Mutational analysis of a nanobody designed against a DUF493 domain-containing protein

The target is a DUF493 domain-containing protein from a Bdellovibrionales bacterium.

Target sequence: MSEEDSANIERLKALLESNHDFPTKYMFKFIVPQTKEREVKNIFPYENVRMNFSKRGKYISITVELLMESSEAVLEVYKAAQSIEGLIAL

Starting nanobody, numbered sequentially along the chain: QVQLQESGGGLVQPGGSLRLSCAASGSISSLEAIGWYRQVPGKERELVATINRYGIENFADSARGRFTISRGNAKNTVYLQMNNLKPEDTAVYYCWSVGSFDPDDITWGQGTQVTVSS

Co-folded model of the target and the binder:
């Protein structure tokens, strides 16, 4: 893990903690290429994943609300999501 | 309604740096993410970098490690710092935002030309 990555993680952790009291319900929102639907479901194998398809069919918007125990748990979700090429975290 | 205004494009030599700015105005309290796409003539627009309301960043593989994205103090401006520029980075760079969780609810700026040429 690079020094830049460590500083980014600490900044994100501080932002999460300043905006939330954990444990809390946390809403993840993503936009992904349509071809990446299965990869997103692998991260979120829960029934509460909501998907909306774009009118032109190129992108999917993803909403999932989870009870998150800590800011670290939220960061691990974002870390896993960033492995998906073309994903935009909202 | 959100409006986006880009600035900072121009001509730069290979290996050089350029900083793009995007100022968002209007109903910005509902912005979920803001960032940059680029378009080479004859190709579709492609992701460069985005940052969401919590500061989570996403980069295209071609930008990762060379470009950084940041928000201004007032959170209504986003910057793209582009380092070690290459001729293949030549494109029109568009500021981009989404204000709702509908992928069709996207706002685009007018674009700013970046040209990397010796």
């Amino acid at each position: 893990m690079s020094e830049e990555d460590s500083a980014n993680i600490e900044r994100l952790k501080a932002l999460l903690e300043s905006n939330h009291d954990f444990p809390t319900k946390y809403m993840f929102k993503f936009i992904v290429p349509q071809t990446k639907e299965r990869e997103v479901k692998n991260i979120f194998p829960y029934e509460n994943v909501r998907m909306n398809f774009s009118k032109r069919g190129k992108y999917i918007s993803i909403t999932v609300e989870l009870l998150m125990e800590s800011s670290e748990a939220v960061l691990e979700v974002y870390k896993a999501a960033q492995s998906i090429e073309g994903l935009i975290a909202l | 309604q959100v409006q986006l205004q880009e600035s900072g494009g121009g001509l730069v030599q290979p290996g050089g740096s350029l900083r793009l700015s995007c100022a968002a105005s209007g109903s910005i309290s509902s912005l979920e993410a803001i960032g940059w796409y680029r378009q080479v003539p004859g190709k579709e627009r492609e992701l460069v970098a985005t940052i969401n309301r919590y500061g989570i960043e996403n980069f295209a593989d071609s930008a990762r490690g060379r470009f950084t994205i940041s928000r201004g103090n007032a959170k209504n401006t986003v910057y793209l710092q582009m380092n070690n520029l290459k001729p293949e980075d030549t494109a029109v760079y568009y500021c981009w935002s989404v204000g709702s969780f509908d992928p069709d609810d996207i706002t685009w700026g007018q674009g700013t030309q970046v040209t990397v040429s010796s």

All structures and binding effects described here are computed and would need to be confirmed by experiment.

Trial 1 introduces I56Y in the binder's CDR2, and predicted binding is essentially unchanged. Ile56 lies against target Leu12, Tyr78 and Ala89. Tyrosine keeps Leu12, reaches target Asn8 and forms a hydrogen bond to target Gln82, but gives up Tyr78 and Ala89. The new polar contact may simply offset the lost packing. The starting design remains the running best.

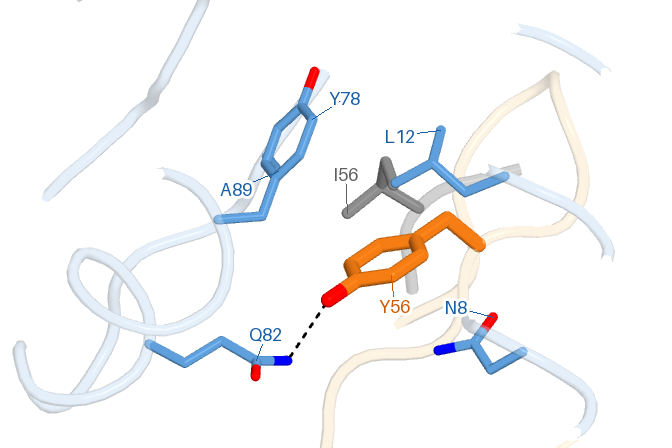
I56Y beside target Asn8, Leu12, Tyr78, Gln82 and Ala89, with the old side chain gray, the new one orange and target residues blue. These views use one predicted model apiece and draw its polar contacts as dashes; the discussion ignores those that don't recur across predictions.

Trial 2 combines T50L, N52I and N58D in CDR2, which together are predicted to be harmless. Leu50 touches target Ile88, as threonine does. Replacing the two asparagines removes hydrogen bonds to the target backbone at Leu87, Ala89 and Leu90. The binder settles differently, with new contacts such as a salt bridge from its Arg64 to target Asp5, which may compensate. The mutations are not kept.

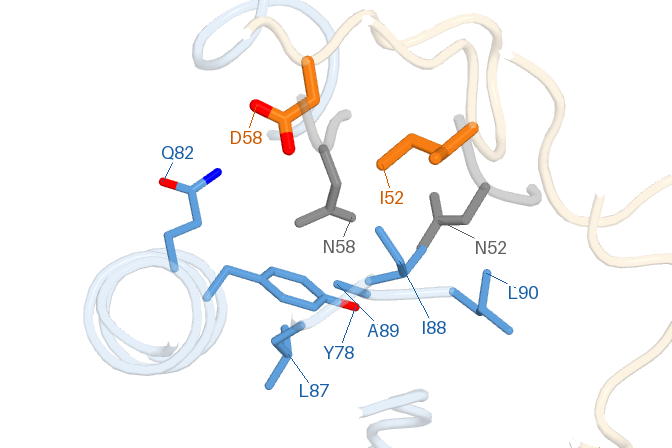
N52I and N58D with target Gln82, Leu87, Ile88, Ala89 and Leu90.

Trial 3 tests T50Y alone, and predicted binding is much stronger. Thr50 contacts only target Ile88. Tyrosine preserves that contact, and its longer reach adds hydrogen bonds to target Gln82 and the backbone of Ala89. These bonds plausibly contribute, although the whole binder also repositions and its Glu32 loses a salt bridge to target Lys29. This design becomes the running best.

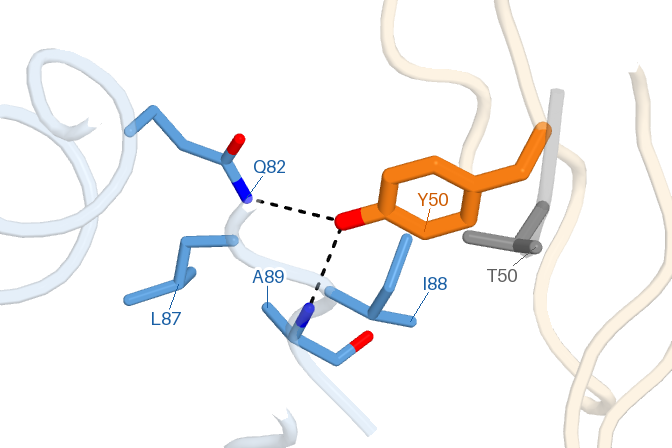
T50Y with target Gln82, Leu87, Ile88 and Ala89.

Trial 4 makes Y54M and E57L in CDR2 and F101A in CDR3. Computed binding goes up. The flexible, nonpolar Met54 rests against target Leu15, which the tyrosine only grazes. The backbone hydrogen bond from binder residue 57 moves from target Asn8 to Gln82. Ala101 gives up the phenylalanine's broad contact, including target Lys29, Ile31 and Leu90, and makes only a backbone hydrogen bond to target Ser61. A better fit of CDR2 against the helices could explain the gain, but no mutation is isolated. All three are carried forward.

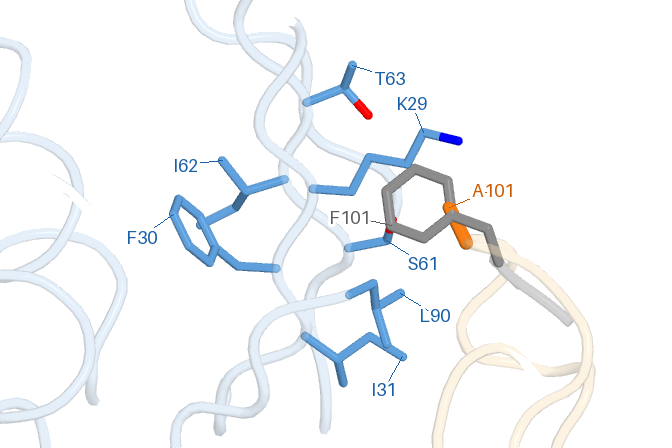
F101A with target Lys29, Ile31, Ser61, Ile62 and Leu90.

Trial 5 pairs A33I in CDR1 with Y50D, and the design ranks far worse. Ile33 makes fuller contact than alanine with target Ile88 and Leu90, but Asp50 retains none of the tyrosine's interactions. The binder moves, and its framework Leu47 leaves target Gly86 and Ile88. A carboxylate beside this nonpolar patch is probably costly, and added bulk at position 33 may also interfere. Both mutations are discarded.

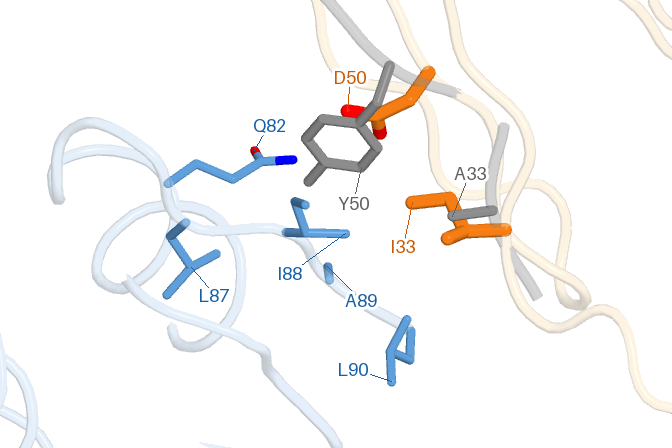
A33I and Y50D with target Gln82, Leu87, Ile88, Ala89 and Leu90.

In trial 6, E32N in CDR1 and A101G leave predicted binding about the same. Binder residue 32 only brushes target Leu90 in either form. Gly101 loses the hydrogen bond to target Ser61, and binder Pro103 and Asp104 loosen from target Ser54, while binder Tyr37 gains contact with target Ile88. Neither replaced side chain appears to contribute much, and the running best stands.

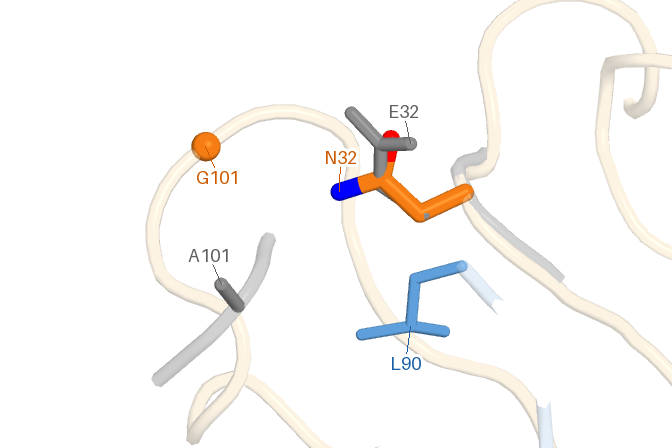
A101G and E32N near target Leu90, with the old binder laid onto the new pose.

Trial 7 introduces A33R and L57Y, and predicted binding is much weaker. No reliable arrangement of the complex emerges, so contacts cannot explain the result. Binder Ala33 sits near target Ile88 and Leu90, where a long, charged side chain might be hard to accommodate, but the tyrosine could also be responsible. The pair is dropped.

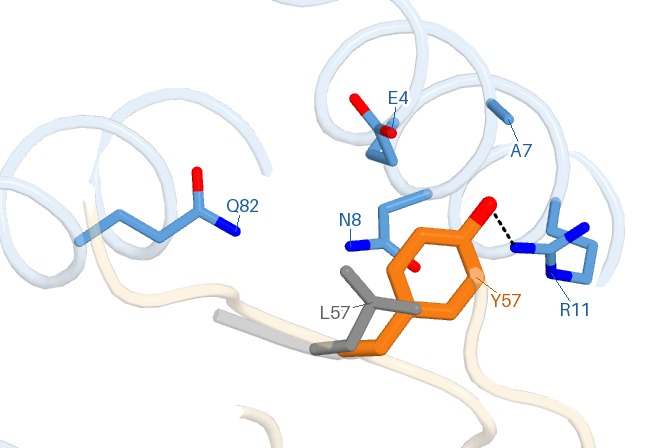
L57Y with target Glu4, Ala7, Asn8, Arg11 and Gln82.

With Y50L and M54L in trial 8, computed binding goes down sharply. Leu50 still touches target Ile88 but cannot make the tyrosine's hydrogen bonds. Leu54 loses methionine's contact with target Leu15, though its backbone bonds to target Arg11. Binder Leu47 again comes away from target Gly86 and Ile88. Either mutation could account for the decline, and neither is retained.

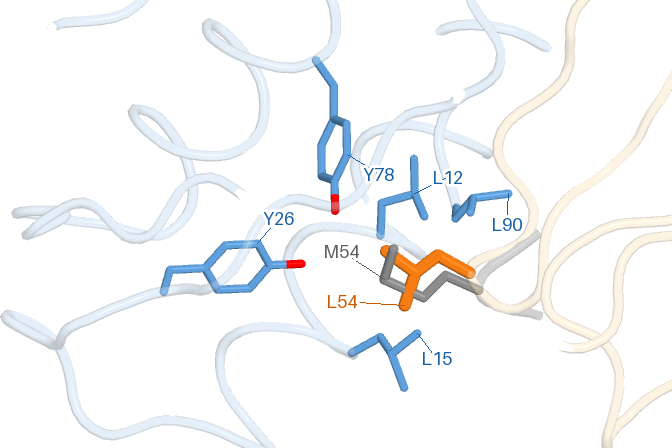
M54L with target Leu12, Leu15, Tyr26, Tyr78 and Leu90.

Trial 9 applies Y50T and I56V, and predicted binding is improved. Thr50 forfeits the tyrosine's hydrogen bonds but stays against target Ile88. The smaller Val56 keeps target Leu12 and Tyr78 and adds Ala89. Nearby, binder Met54 gains target Leu12, and binder Asn52 bonds to the backbone of target Leu90. The smaller side chains may let CDR2 seat more closely, so the benefit of Tyr50 seems to depend on its neighbors. Both mutations enter the running best.

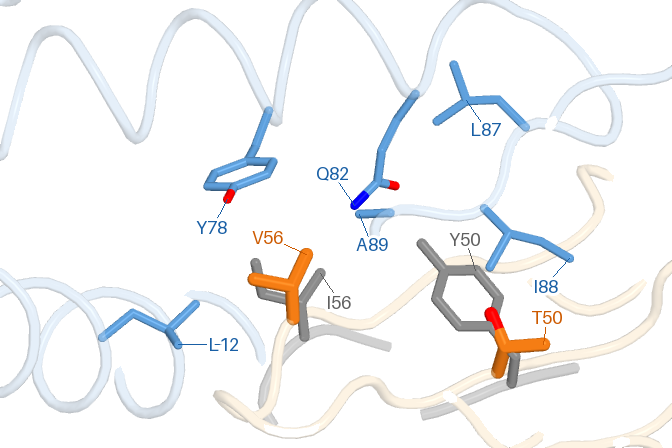
I56V and Y50T with target Leu12, Tyr78, Gln82, Leu87, Ile88 and Ala89.

Trial 10 combines M54R with A101F and I106T in CDR3, and the design ranks about the same. Met54 now lies among target Leu12, Leu15, Leu16 and Tyr78. Arginine instead rests against target Tyr26 and donates hydrogen bonds to the backbone of target Met27 and Leu90. Phe101 adds contact with target Lys29 and Leu90, while Thr106 loses target Tyr59. Gains and losses apparently balance, and the running best is unchanged.

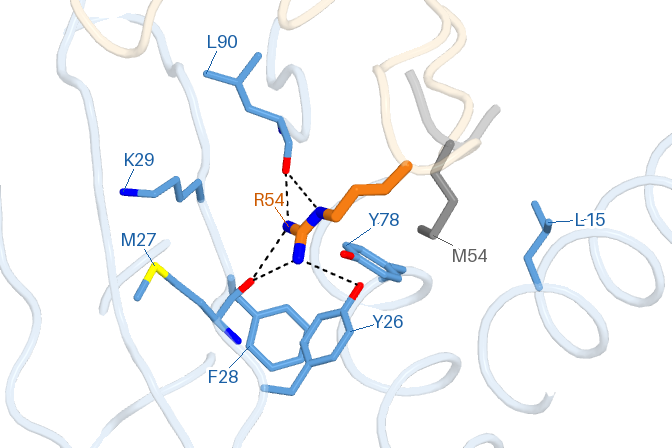
M54R with target Leu15, Tyr26, Met27, Tyr78 and Leu90.

Trial 11 makes A33M and N58W, a pair predicted to be very harmful. Met33 presses against target Ile88 and Leu90. Trp58 loses the asparagine's contact with Ile88 and its hydrogen bond to the backbone of target Ala89, and only skims the target surface. Binder Tyr37 also parts from Ile88. The larger side chains may crowd this segment of the target, and both are set aside.

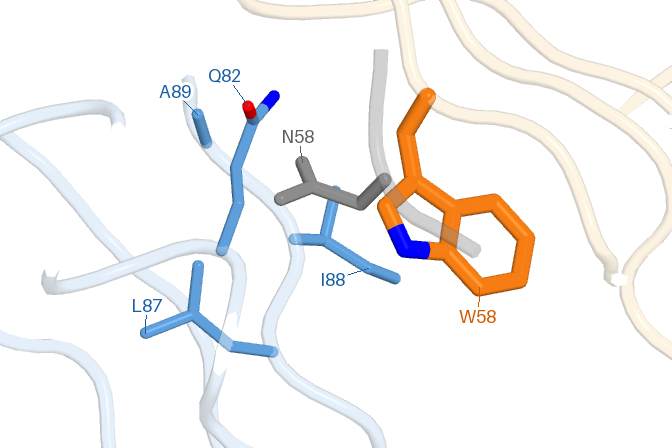
N58W with target Gln82, Leu87, Ile88 and Ala89.

In trial 12, G99R in CDR3 is predicted to be harmless. Neither glycine nor arginine makes a lasting contact with the target, so the added charge probably faces solvent. It is not adopted.

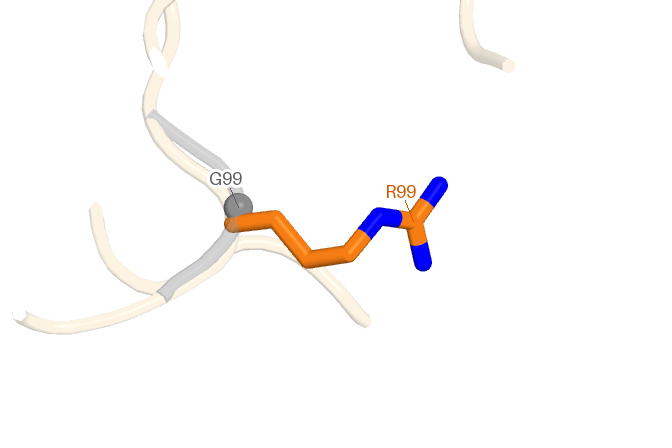
G99R, with no target residue close enough to be drawn.

Trial 13 tests A101E, and predicted binding is unchanged. Glutamate keeps the backbone hydrogen bond to target Ser61 and adds a salt bridge to target Lys29, while binder Asn52 loses a bond to the backbone of target Ala89. The salt bridge may do little more than repay that loss and the cost of stripping water from the charges. Ala101 stays.

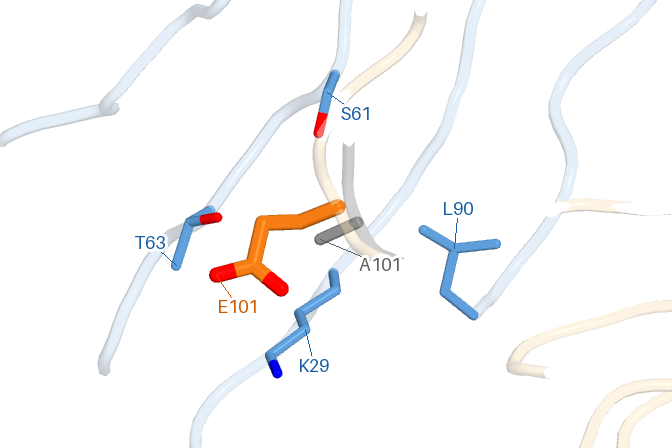
A101E with target Lys29, Ser61, Thr63 and Leu90.

Trial 14 introduces T50M, M54I and V56Y, and predicted binding is greatly reduced. Met50 keeps target Ile88, and Tyr56 keeps the valine's partners while bonding to target Gln82. The branched Ile54, however, holds only target Tyr78 and loses Leu12, Leu15 and Leu16. Binder Asn52 also loses its bond to target Leu90. Poorer packing at position 54 is a plausible cause, though bulk at the other positions may contribute. None is kept.

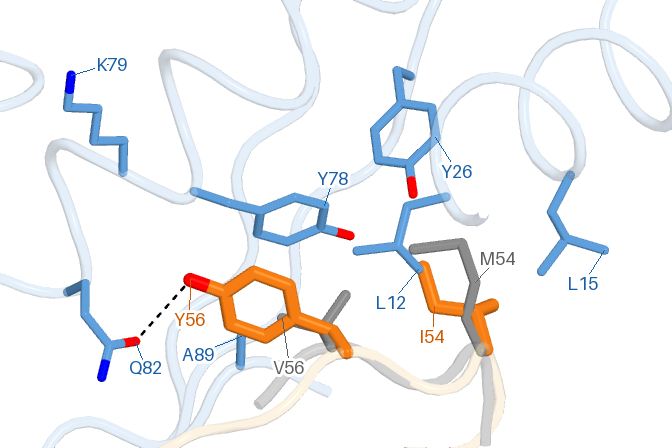
M54I and V56Y with target Leu12, Leu15, Tyr78, Gln82 and Ala89.

Trial 15 brings together T50R, V98A and A101T, and the design ranks much worse. Arg50 bonds to the backbone of target Leu87 but brings a charge next to Ile88. In CDR3, Ala98 largely loses the valine's contact with target Ile31, while Thr101 adds target Lys29. Framework Tyr37 and Leu47 of the binder lose target Ile88 and Gly86, respectively. Disrupted nonpolar packing probably outweighs the additions, and the running best holds.

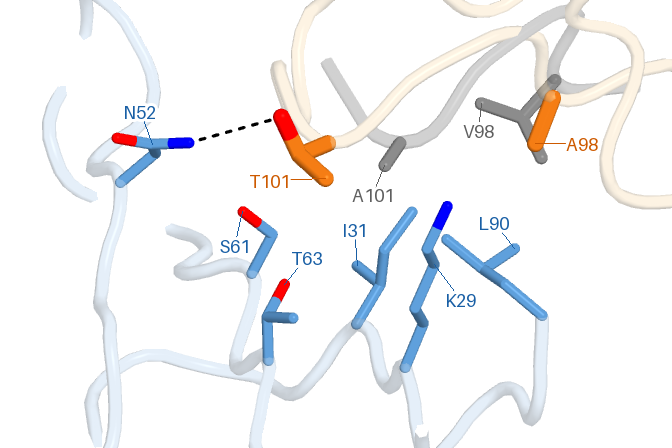
A101T and V98A with target Lys29, Ile31, Ser61 and Leu90.

In trial 16, E32P and I106E are together predicted to be helpful. Pro32 keeps contact with target Leu90, gives up a salt bridge to target Lys29 and may stiffen CDR1. Ile106 merely lies against target Tyr59, whereas glutamate also forms a hydrogen bond to it and a salt bridge to target Lys58, which no longer pairs with binder Glu44. Binder Pro103 and Asp104 gain contacts too. An acid suits this lysine and tyrosine pair, but the two mutations share the credit. Both are carried forward.

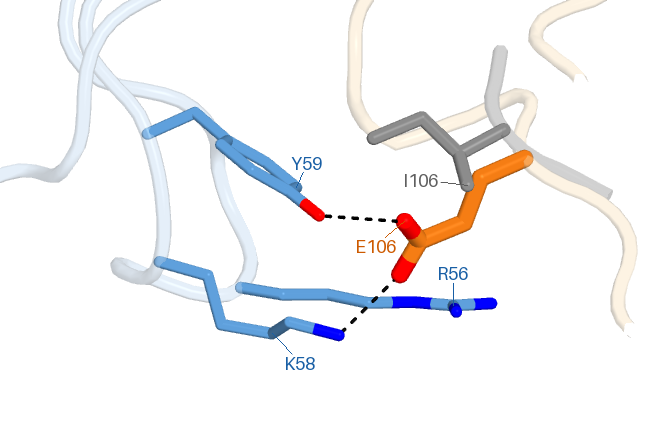
I106E with target Arg56, Lys58 and Tyr59.

Trial 17 makes N58A and A101E, and computed binding goes down. Ala58 cannot make the asparagine's hydrogen bonds to target Gln82 and the backbone of Ala89, and has little contact with target Leu87 and Ile88. Glu101 again pairs with target Lys29. Because A101E alone is neutral in trial 13, the loss of Asn58 is the likelier cause. The pair is discarded.

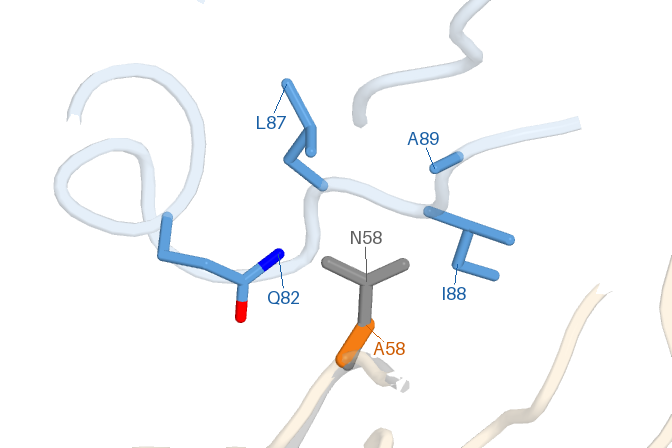
N58A with target Gln82, Leu87, Ile88 and Ala89.

Trial 18 introduces W96A and E106L in CDR3, and predicted binding is weaker. Ala96 is too short to reach target Ile88 as tryptophan does, and Leu106 loses the glutamate's interactions with target Lys58 and Tyr59. Binder Val98 takes up contact with Ile88 and binder Glu44 returns to Lys58, but these replacements appear insufficient. The running best is retained.

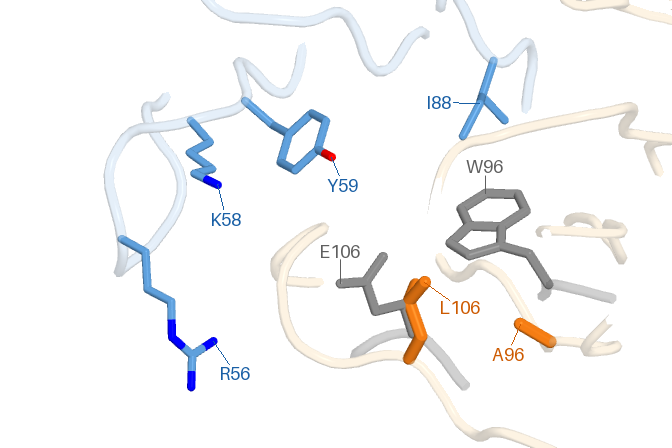
E106L and W96A with target Arg56, Lys58, Tyr59 and Ile88.

Trial 19 combines P32I, F59M in CDR2, and A101K. Predicted binding is much weaker. Ile32 touches target Leu90, as proline does. Met59 loses the backbone hydrogen bond to target Gln82, Lys101 finds no stable partner, and binder Glu106 loses its bond to target Tyr59. Repulsion between Lys101 and target Lys29 is possible, but the contacts do not clearly explain so large a decline. These mutations are not kept.

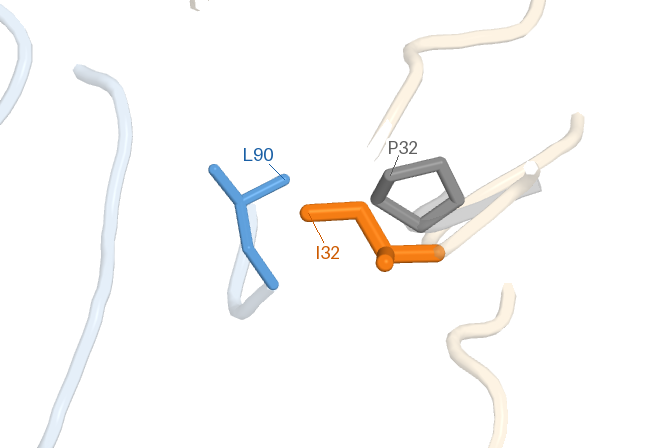
P32I with target Leu90.

The best design overall comes from trial 16. It differs from the start by E32P, Y54M, I56V, E57L, F101A and I106E, ranks far better, and has a confidently predicted interface.

Final sequence: QVQLQESGGGLVQPGGSLRLSCAASGSISSLPAIGWYRQVPGKERELVATINRMGVLNFADSARGRFTISRGNAKNTVYLQMNNLKPEDTAVYYCWSVGSADPDDETWGQGTQVTVSS

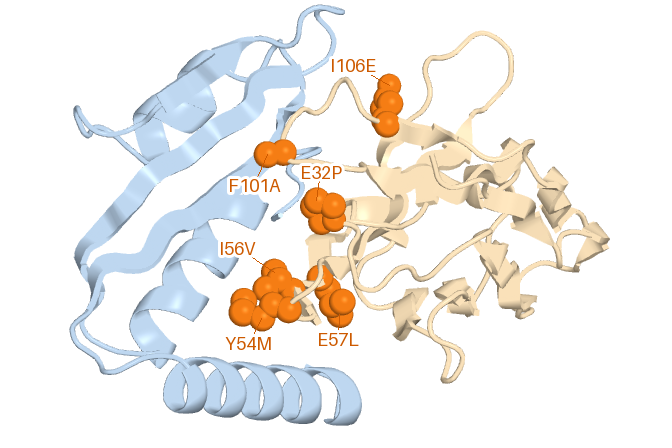
The final complex, with the target pale blue, the binder pale orange and the side chains that differ from the start shown as orange spheres.

The predictions favor a binder that encloses the target's C-terminal loop, from Gly86 to Leu90. Binder Tyr37, Leu47, Thr50 and Trp96 surround target Ile88, and binder Pro32 covers Leu90. Asparagines at binder positions 52 and 58 offer compact amides to the loop's backbone, with Asn58 also bonding to target Gln82, although an early design tolerates losing both. Position 50 does well with threonine beside Val56, or with tyrosine in the earlier designs.

On the target helices, the favored arrangement is a flexible, unbranched methionine at binder position 54 against Leu12, Leu15, Leu16 and Tyr78, with a small hydrophobic residue at position 56. On the other side, binder Pro103 rests against target Ile31, Tyr59 and Ser61, and binder Asp104 forms hydrogen bonds along the target loop from Ser54 to Arg56. An acid at binder position 106 complements target Lys58 and Tyr59.

The predictions disfavor designs with a larger residue at binder position 33, a charge at 50, leucine or isoleucine at 54, or alanine or tryptophan at 58, although each of these is seen only alongside other mutations. Arginine at binder position 99 and a salt bridge from position 101 to target Lys29 bring no predicted gain.